The target was a bacterial putative hydrolase of the HAD superfamily.

Target sequence: MIKAVIFDMFETLVTLFEGRTYFGEHIAADVGADPTLFRREWHATEEARSTGKYTIEEGLEIVLKKMGLYSEENVRLAASKRKGSLDDTFSNIPDDTIALLEELKKRNIKIGLITNTFSDERDYIRRSLLFPYFDVALISYEQGIVKPDPEMFTRMTDALGLRADECLYVGDGGSRELYAAREAGMHPLQCTWFHDRGYEPHIPCPILDEFDHADHQSEVINFILS

Starting nanobody (the binder), numbered sequentially like the target: EVQLLESGGGLVQPGGSLRLSCAASGRTSSIDSMGWFRQAPGKGREFVATIDWSSGSTYYGDSVKGRFTISRDNSKNTAYLQMNSLRAEDTAVYYCAATAWADGSRGYRYFRSYWGQGTQVTVSS

Modelled complex:
């Protein structure tokens, strides 16, 4: 019997493709960097940025200094544009997301969050209207670990006081999260309701035939009842 | 761990004012933020306002900016929502919510949320 639903945040509850987008290629364009080289250097700091070792600004400073493009103005510009994109995402939370969370609350189903995030995303999540819905929230920037580390999933079941087989995990499939949830003993469900939003090089996780799928937020309830 | 008790709801005329209170009890030293949500019949919950407990920074939903003010009294572990210039569309059950730190059994920390039972606000024309 499912007693909790555990969500990913991005491309699951909200989408980064709502409104302005601001990714590595946009940073590279704004600071005059070679986009291929910037992408490699930016990716090399991703683990540190995701686990709380570097803020976004610290990661930008490190990468831009290495590339000979550092200025305080360049860091402020990129950080500010990232925040503009996050403003759009969190000001436009889908009504269907809220309806799903409200339906789970009505059914006395616990709600968890497991999300890999950077410093600015952590701040937006904590201030968002979504945050009070989570009975447990595990944010990688605060936890010092990221999906698919099994410890992240163990922390969730421990905090909820539930067995893994009482948990439905819902995510778009990034970071091998569906495999990690299954390995932890949870029931994985791949959501596809934002799959049409991405663009190159930010294409969505492929539809994974070995997992159940939901094409709309309202379908999640069907997997609690079964 | 944390219990929330709302008060101050009631019936009010359009253009009138009400002040809601949310008193926290229990493990109140762990409170990170408090806020208000509202739910009209047949609708999902709508964000109204939140206040960061340590800094006092406030955030408001678009539909209430300029009309509602959230505040806190840390000595009483109480958040207040001053609602001015009330309109019929403000009619809802208003829920207090808090987020608080909790310690995991394995030495990690995580956030939890707590909700009050709600208080009815009715703005009748």
């Amino acid at each position: 019997m499912i007693k909790a639903v555990i969500f990913d945040m991005f491309e699951t509850l909200v989408t980064l493709f709502e409104g302005r987008t601001y990714f590595g290629e946009h940073i590279a364009a704004d600071v005059g960097a070679d986009p291929t080289l910037f992408r490699r250097e930016w990716h090399a700091t991703e683990e540190a940025r995701s686990t709380g070792k570097y803020t976004i600004e610290e990661g930008l400073e490190i990468v831009l200094k290495k590339m000979g493009l550092y200025s305080e103005e360049n860091v402020r510009l990129a950080a500010s544009k990232r925040k503009g994109s996050l403003d759009d995402t969190f000001s436009n939370i889908p009504d269907d997301t809220i309806a799903l969370l409200e339906e789970l609350k009505k059914r006395n189903i616990k709600i968890g969050l497991i999300t890999n995030t950077f410093s600015d995303e952590r701040d937006y999540i904590r201030r968002s209207l979504l945050f009070p819905y989570f009975d447990v929230a595990l944010i990688s920037y605060e936890q010092g670990i990221v999906k698919p580390d099994p410890e992240m999933f163990t922390r969730m079941t421990d905090a909820l006081g539930l067995r893994a087989d009482e948990c439905l995990y819902v995510g778009d499939g990034g970071s091998r999260e569906l495999y990690a949830a299954r390995e932890a003993g949870m029931h994985p469900l791949q959501c596809t309701w934002f799959h049409d939003r991405g663009y190159e090089p930010h294409i969505p996780c492929p539809i994974l035939d070995e997992f159940d799928h939901a094409d709309h937020q309202s379908e999640v309830i069907n997997f609690i009842l079964s | 761990e944390v219990q929330l008790l709302e008060s101050g709801g009631g019936l009010v005329q359009p253009g009138g004012s009400l002040r809601l209170s949310c008193a926290a009890s229990g493990r109140t030293s762990s409170i990170d933020s408090m806020g208000w949500f509202r739910q009209a019949p047949g609708k999902g919950r709508e964000f109204v306002a939140t206040i960061d407990w340590s800094s006092g920074s406030t955030y408001y939903g678009d539909s209430v900016k300029g009309r509602f003010t959230i505040s806190r009294d840390n000595s009483k572990n109480t958040a207040y929502l001053q609602m001015n210039s009330l309109r019929a569309e403000d009619t809802a059950v208003y829920y207090c919510a808090a987020t608080a730190w909790a310690d995991g059994s394995r030495g990690y920390r995580y956030f939890r949320s707590y909700w009050g039972q709600g208080t009815q606000v009715t703005v009748s024309s």

All structures and binding outcomes here were computed predictions, not experimental measurements.

Round 1 changed binder Tyr108 to Gly, which was predicted to be very harmful. This CDR3 tyrosine had rested against target Arg155 and hydrogen-bonded to the backbone of Arg155 and Ala159. Glycine offered neither ring nor hydroxyl, and no reliable binding arrangement emerged.

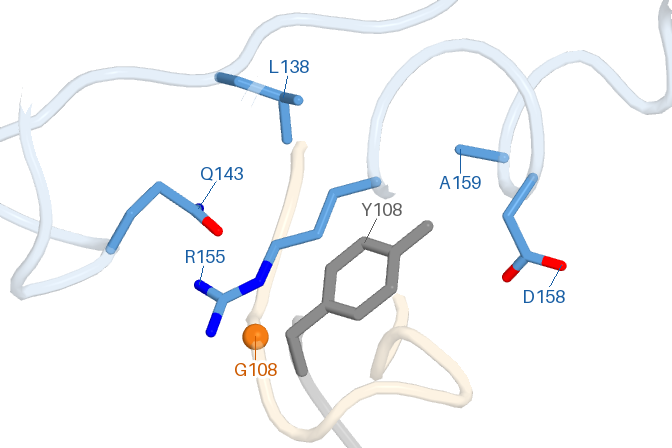
Tyr108 to Gly near target Arg155 and Ala159, with the old side chain gray, the new residue orange and the target blue. These views use one predicted model apiece and draw its polar contacts as dashes; the text goes by what most predictions agree on, which may be fewer bonds.

In round 2, binder Tyr108 to Asp sharply decreased predicted affinity, again leaving the complex uncertain. Although aspartate could in principle pair with target Arg155, it was probably too short and polar to replace the ring.

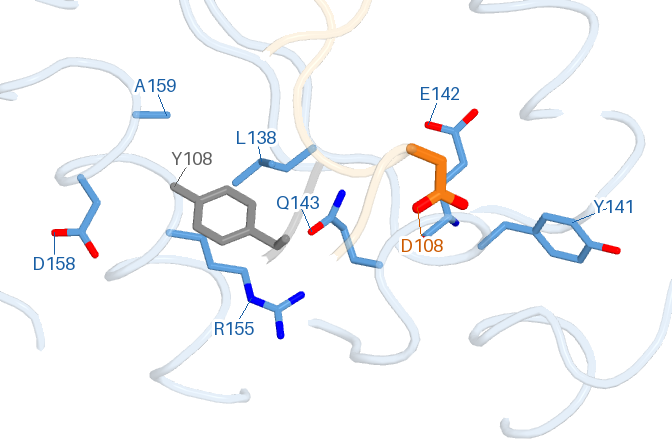
Tyr108 to Asp, laid onto the earlier pose, near target Arg155, Asp158 and Ala159.

Round 3 changed binder Arg112 to Lys in CDR3, which was predicted to be neutral and was not kept. Arginine had only grazed target Phe134 and Asp135, and lysine, also positive, grazed Asp135. Elsewhere, binder Ala97 gained contact with target Pro132.

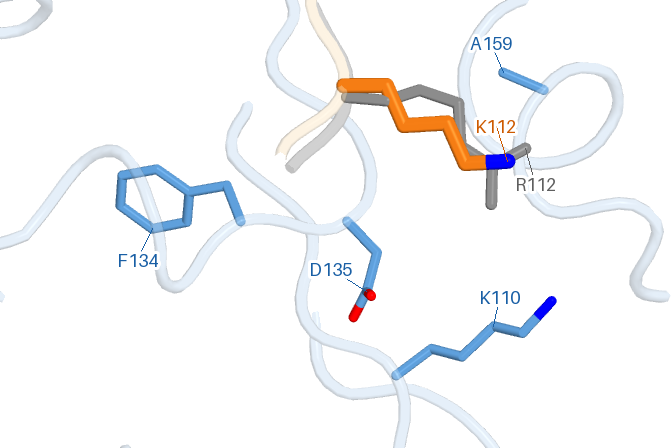
Arg112 to Lys beside target Phe134 and Asp135.

Binder Ser113 to Ile, in round 4, was expected to hurt badly. The CDR3 serine had lain against target Pro132 and hydrogen-bonded to the backbone of Pro132 and Phe134. The variant could not be placed reliably, plausibly because isoleucine added bulk and lacked a hydroxyl.

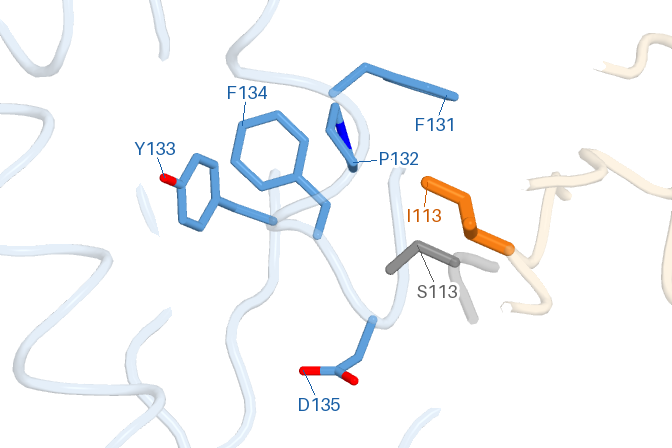
Ser113 to Ile beside target Pro132 and Phe134.

Round 5 combined binder Thr99 to Tyr, Tyr108 to Arg and Phe111 to Arg, and was far inferior by the score. Thr99 had touched target Phe131, while Phe111 had nestled against target Arg126, Phe131 and Glu142. No dependable complex was obtained, and these CDR3 changes could not be judged separately.

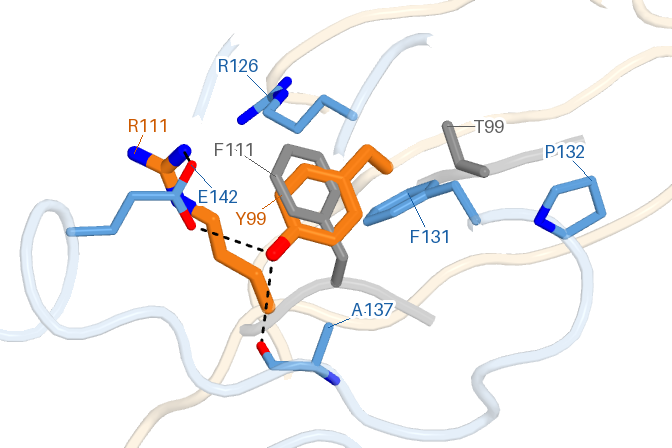
Phe111 to Arg and Thr99 to Tyr near target Arg126, Phe131 and Glu142.

Round 6 made binder Phe111 to Arg alone, and predicted affinity increased. Arginine preserved the phenylalanine's packing and its backbone hydrogen bond with target Ala137, and added a salt bridge to Glu142, apparently outweighing the nearby positive charges of target Arg122 and Arg126. Binder Asp52 also gained a salt bridge to Arg126, and binder Ser105 a backbone hydrogen bond to target Asp158. This design became the running best, suggesting that round 5 had suffered from one or both of its other changes.

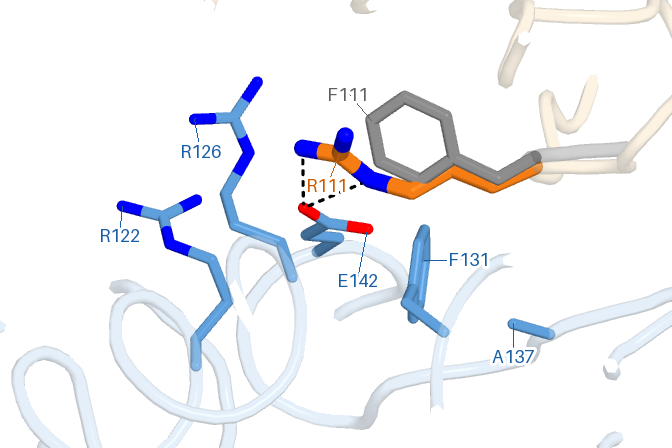
Phe111 to Arg among target Arg122, Arg126, Phe131, Ala137 and Glu142.

In round 7, binder Tyr59 to Lys, Arg106 to Ala and Tyr108 to Lys were together predicted to be strongly deleterious. In CDR2, Lys59 only brushed target Phe90 and Arg127, whereas tyrosine had leaned on Arg127. In CDR3, Ala106 lost the salt bridge to target Glu151, and Lys108 still met target Arg155 but lost the hydrogen bonds to its backbone and to Asp158. Any of these losses could have contributed.

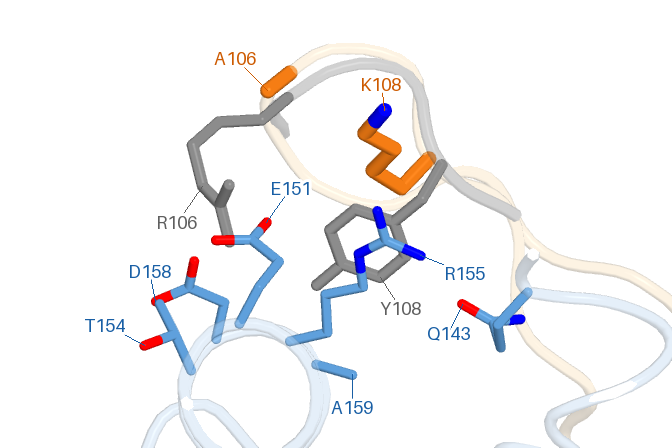
Tyr108 to Lys and Arg106 to Ala near target Glu151, Arg155 and Asp158.

Round 8 changed binder Tyr110 to Leu, and predicted affinity fell steeply. The CDR3 tyrosine had covered target Val136 and Ala159, which leucine merely skimmed. The binder shifted, losing Ser105's backbone bond to target Asp158 and Arg111's packing against target Glu142. This nonpolar patch seemed to need the ring's reach as well as its hydrophobicity.

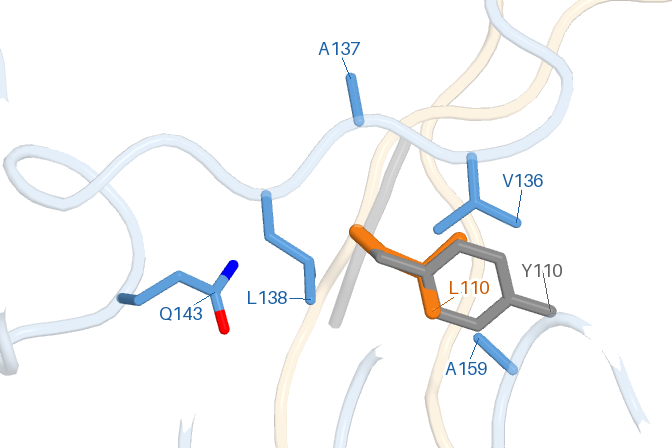
Tyr110 to Leu near target Val136, Leu138 and Ala159.

Binder Tyr59 to Phe, Arg109 to Lys and Arg112 to Tyr made up round 9, which was expected to hurt greatly. No trustworthy pose resulted, and the earlier contacts did not explain why: phenylalanine retained a ring for target Arg127, Arg109 had bonded to target Gln143 through its backbone, and Arg112 had been peripheral.

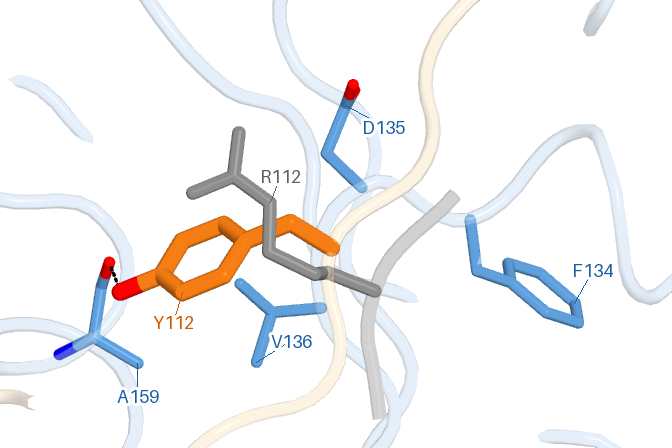
Arg112 to Tyr near target Phe134 and Asp135.

Round 10 changed binder Ala97 to Pro, at the base of CDR3, which was predicted to be beneficial and entered the running best. Both residues sat against target Pro132, so no new partner explained the gain. Proline may have fitted more snugly or stiffened the loop.

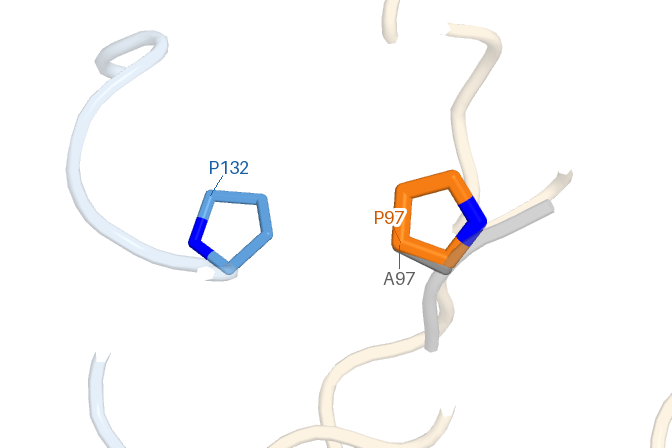
Ala97 to Pro beside target Pro132.

In round 11, binder Asp52 to Lys, Tyr108 to His and Ser113 to Gly gave a design far inferior by the score. The CDR2 salt bridge from Asp52 to target Arg126 vanished, as did the hydrogen bonds of Tyr108 and Ser113. The binder settled differently, with His108 against target Glu210 and Gly113 faintly touching target His213, Asp215 and Glu219. Charge reversal beside Arg126 may have contributed, but no change was isolated.

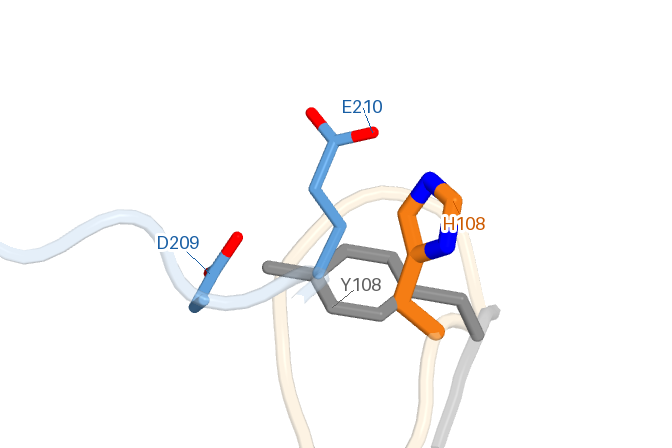
Tyr108 to His, with the old binder laid onto the new pose, near target Asp209 and Glu210.

Round 12 changed binder Tyr59 to Arg, Arg106 to Ser and Arg112 to Lys, a set predicted to be helpful and carried into the running best. Arg59 hydrogen-bonded to the backbone of target Arg127, replacing the tyrosine's packing and hydrogen bond with that residue. Ser106 gave up the salt bridge to target Glu151 but removed a positive charge near target Arg155. Lys112 stayed marginal. Its neutrality in round 3 pointed toward the other changes, whose shares remained unresolved.

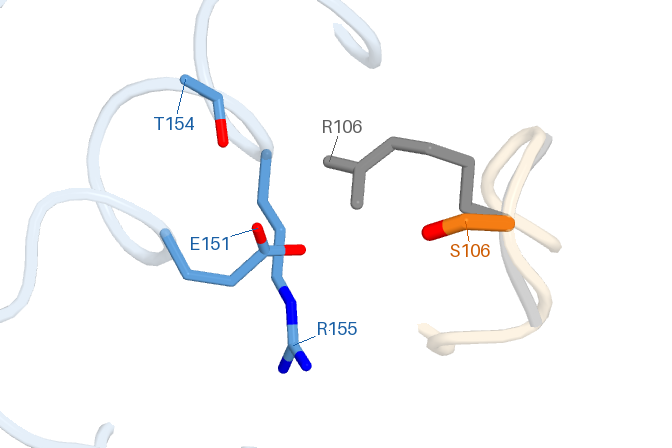
Arg106 to Ser near target Glu151 and Arg155.

With binder Arg111 to Leu in round 13, predicted affinity decreased. Leucine retained contact with target Arg126 and Phe131 and the backbone bond with Ala137, but no longer engaged Glu142. Binder Asp52 lost its salt bridge to Arg126, although binder Ser113 gained a bond to the backbone of target Pro132. As with phenylalanine, a nonpolar side chain appeared to suit this site less well than one able to pair with Glu142.

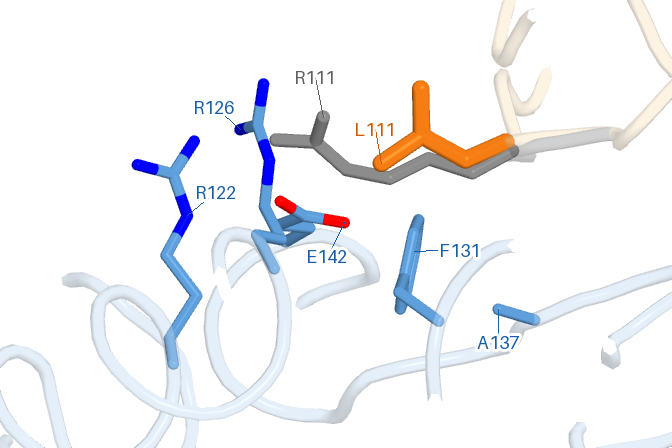
Arg111 to Leu among target Arg126, Phe131, Ala137 and Glu142.

Round 14 combined binder Arg59 to Tyr, Gly104 to Ser and Tyr108 to Phe, and was predicted to be harmful. Tyr59 rested on target Arg127 without the backbone hydrogen bond, and CDR3 Ser104, like glycine, scarcely reached target Asp158. Phe108 still lay against target Arg155 and Asp158 but lacked the hydroxyl's bonds. Binder Ser105 lost its bonds to Asp158 and binder Phe37 its contact with target Leu129, while Ser113 again bonded to Pro132. The missing hydroxyl was a plausible cause, though not separately tested.

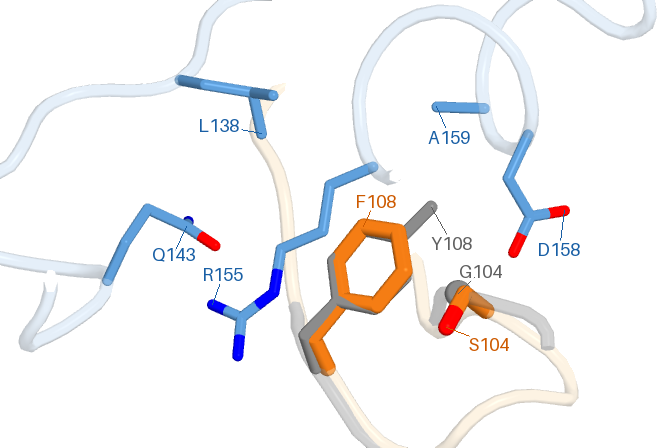
Tyr108 to Phe and Gly104 to Ser near target Arg155, Asp158 and Ala159.

The best design overall came from round 12 and carried Tyr59 to Arg, Ala97 to Pro, Arg106 to Ser, Phe111 to Arg and Arg112 to Lys. It was far superior to the start by the score, with a confidently predicted interface.

Final nanobody: EVQLLESGGGLVQPGGSLRLSCAASGRTSSIDSMGWFRQAPGKGREFVATIDWSSGSTRYGDSVKGRFTISRDNSKNTAYLQMNSLRAEDTAVYYCPATAWADGSSGYRYRKSYWGQGTQVTVSS

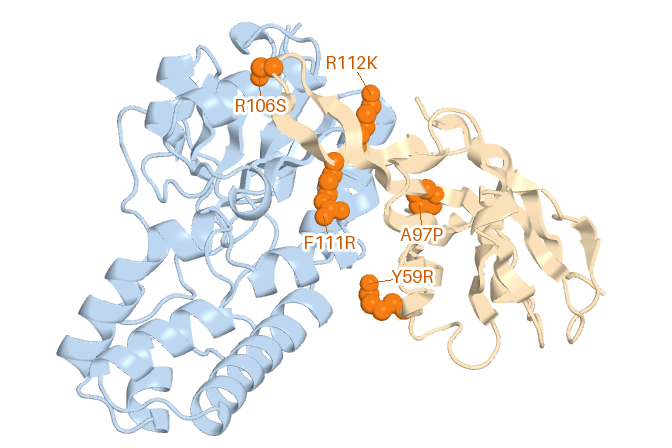
The final complex, with the target pale blue, the binder pale orange and side chains differing from the start as orange spheres.

Overall, the predictions favored a CDR3 with Tyr108 supplying a ring and hydroxyl to target Arg155, Asp158 and Ala159, Tyr110 covering target Val136 and Leu138, and long, positive Arg111 reaching target Glu142. Beside target Pro132, they favored Pro97 and small, hydrogen-bonding Ser113. The favored design also paired acidic Asp32 and Asp52 with target Arg126, bonded Arg59 to the backbone of target Arg127, and set framework aromatics Phe37, Phe47 and Trp115 against target Leu129 or Pro132. The salt bridge from binder position 106 appeared dispensable. The predictions argued against leucine at 110 or 111, isoleucine at 113, and replacing Tyr108, as every design that did so fared worse.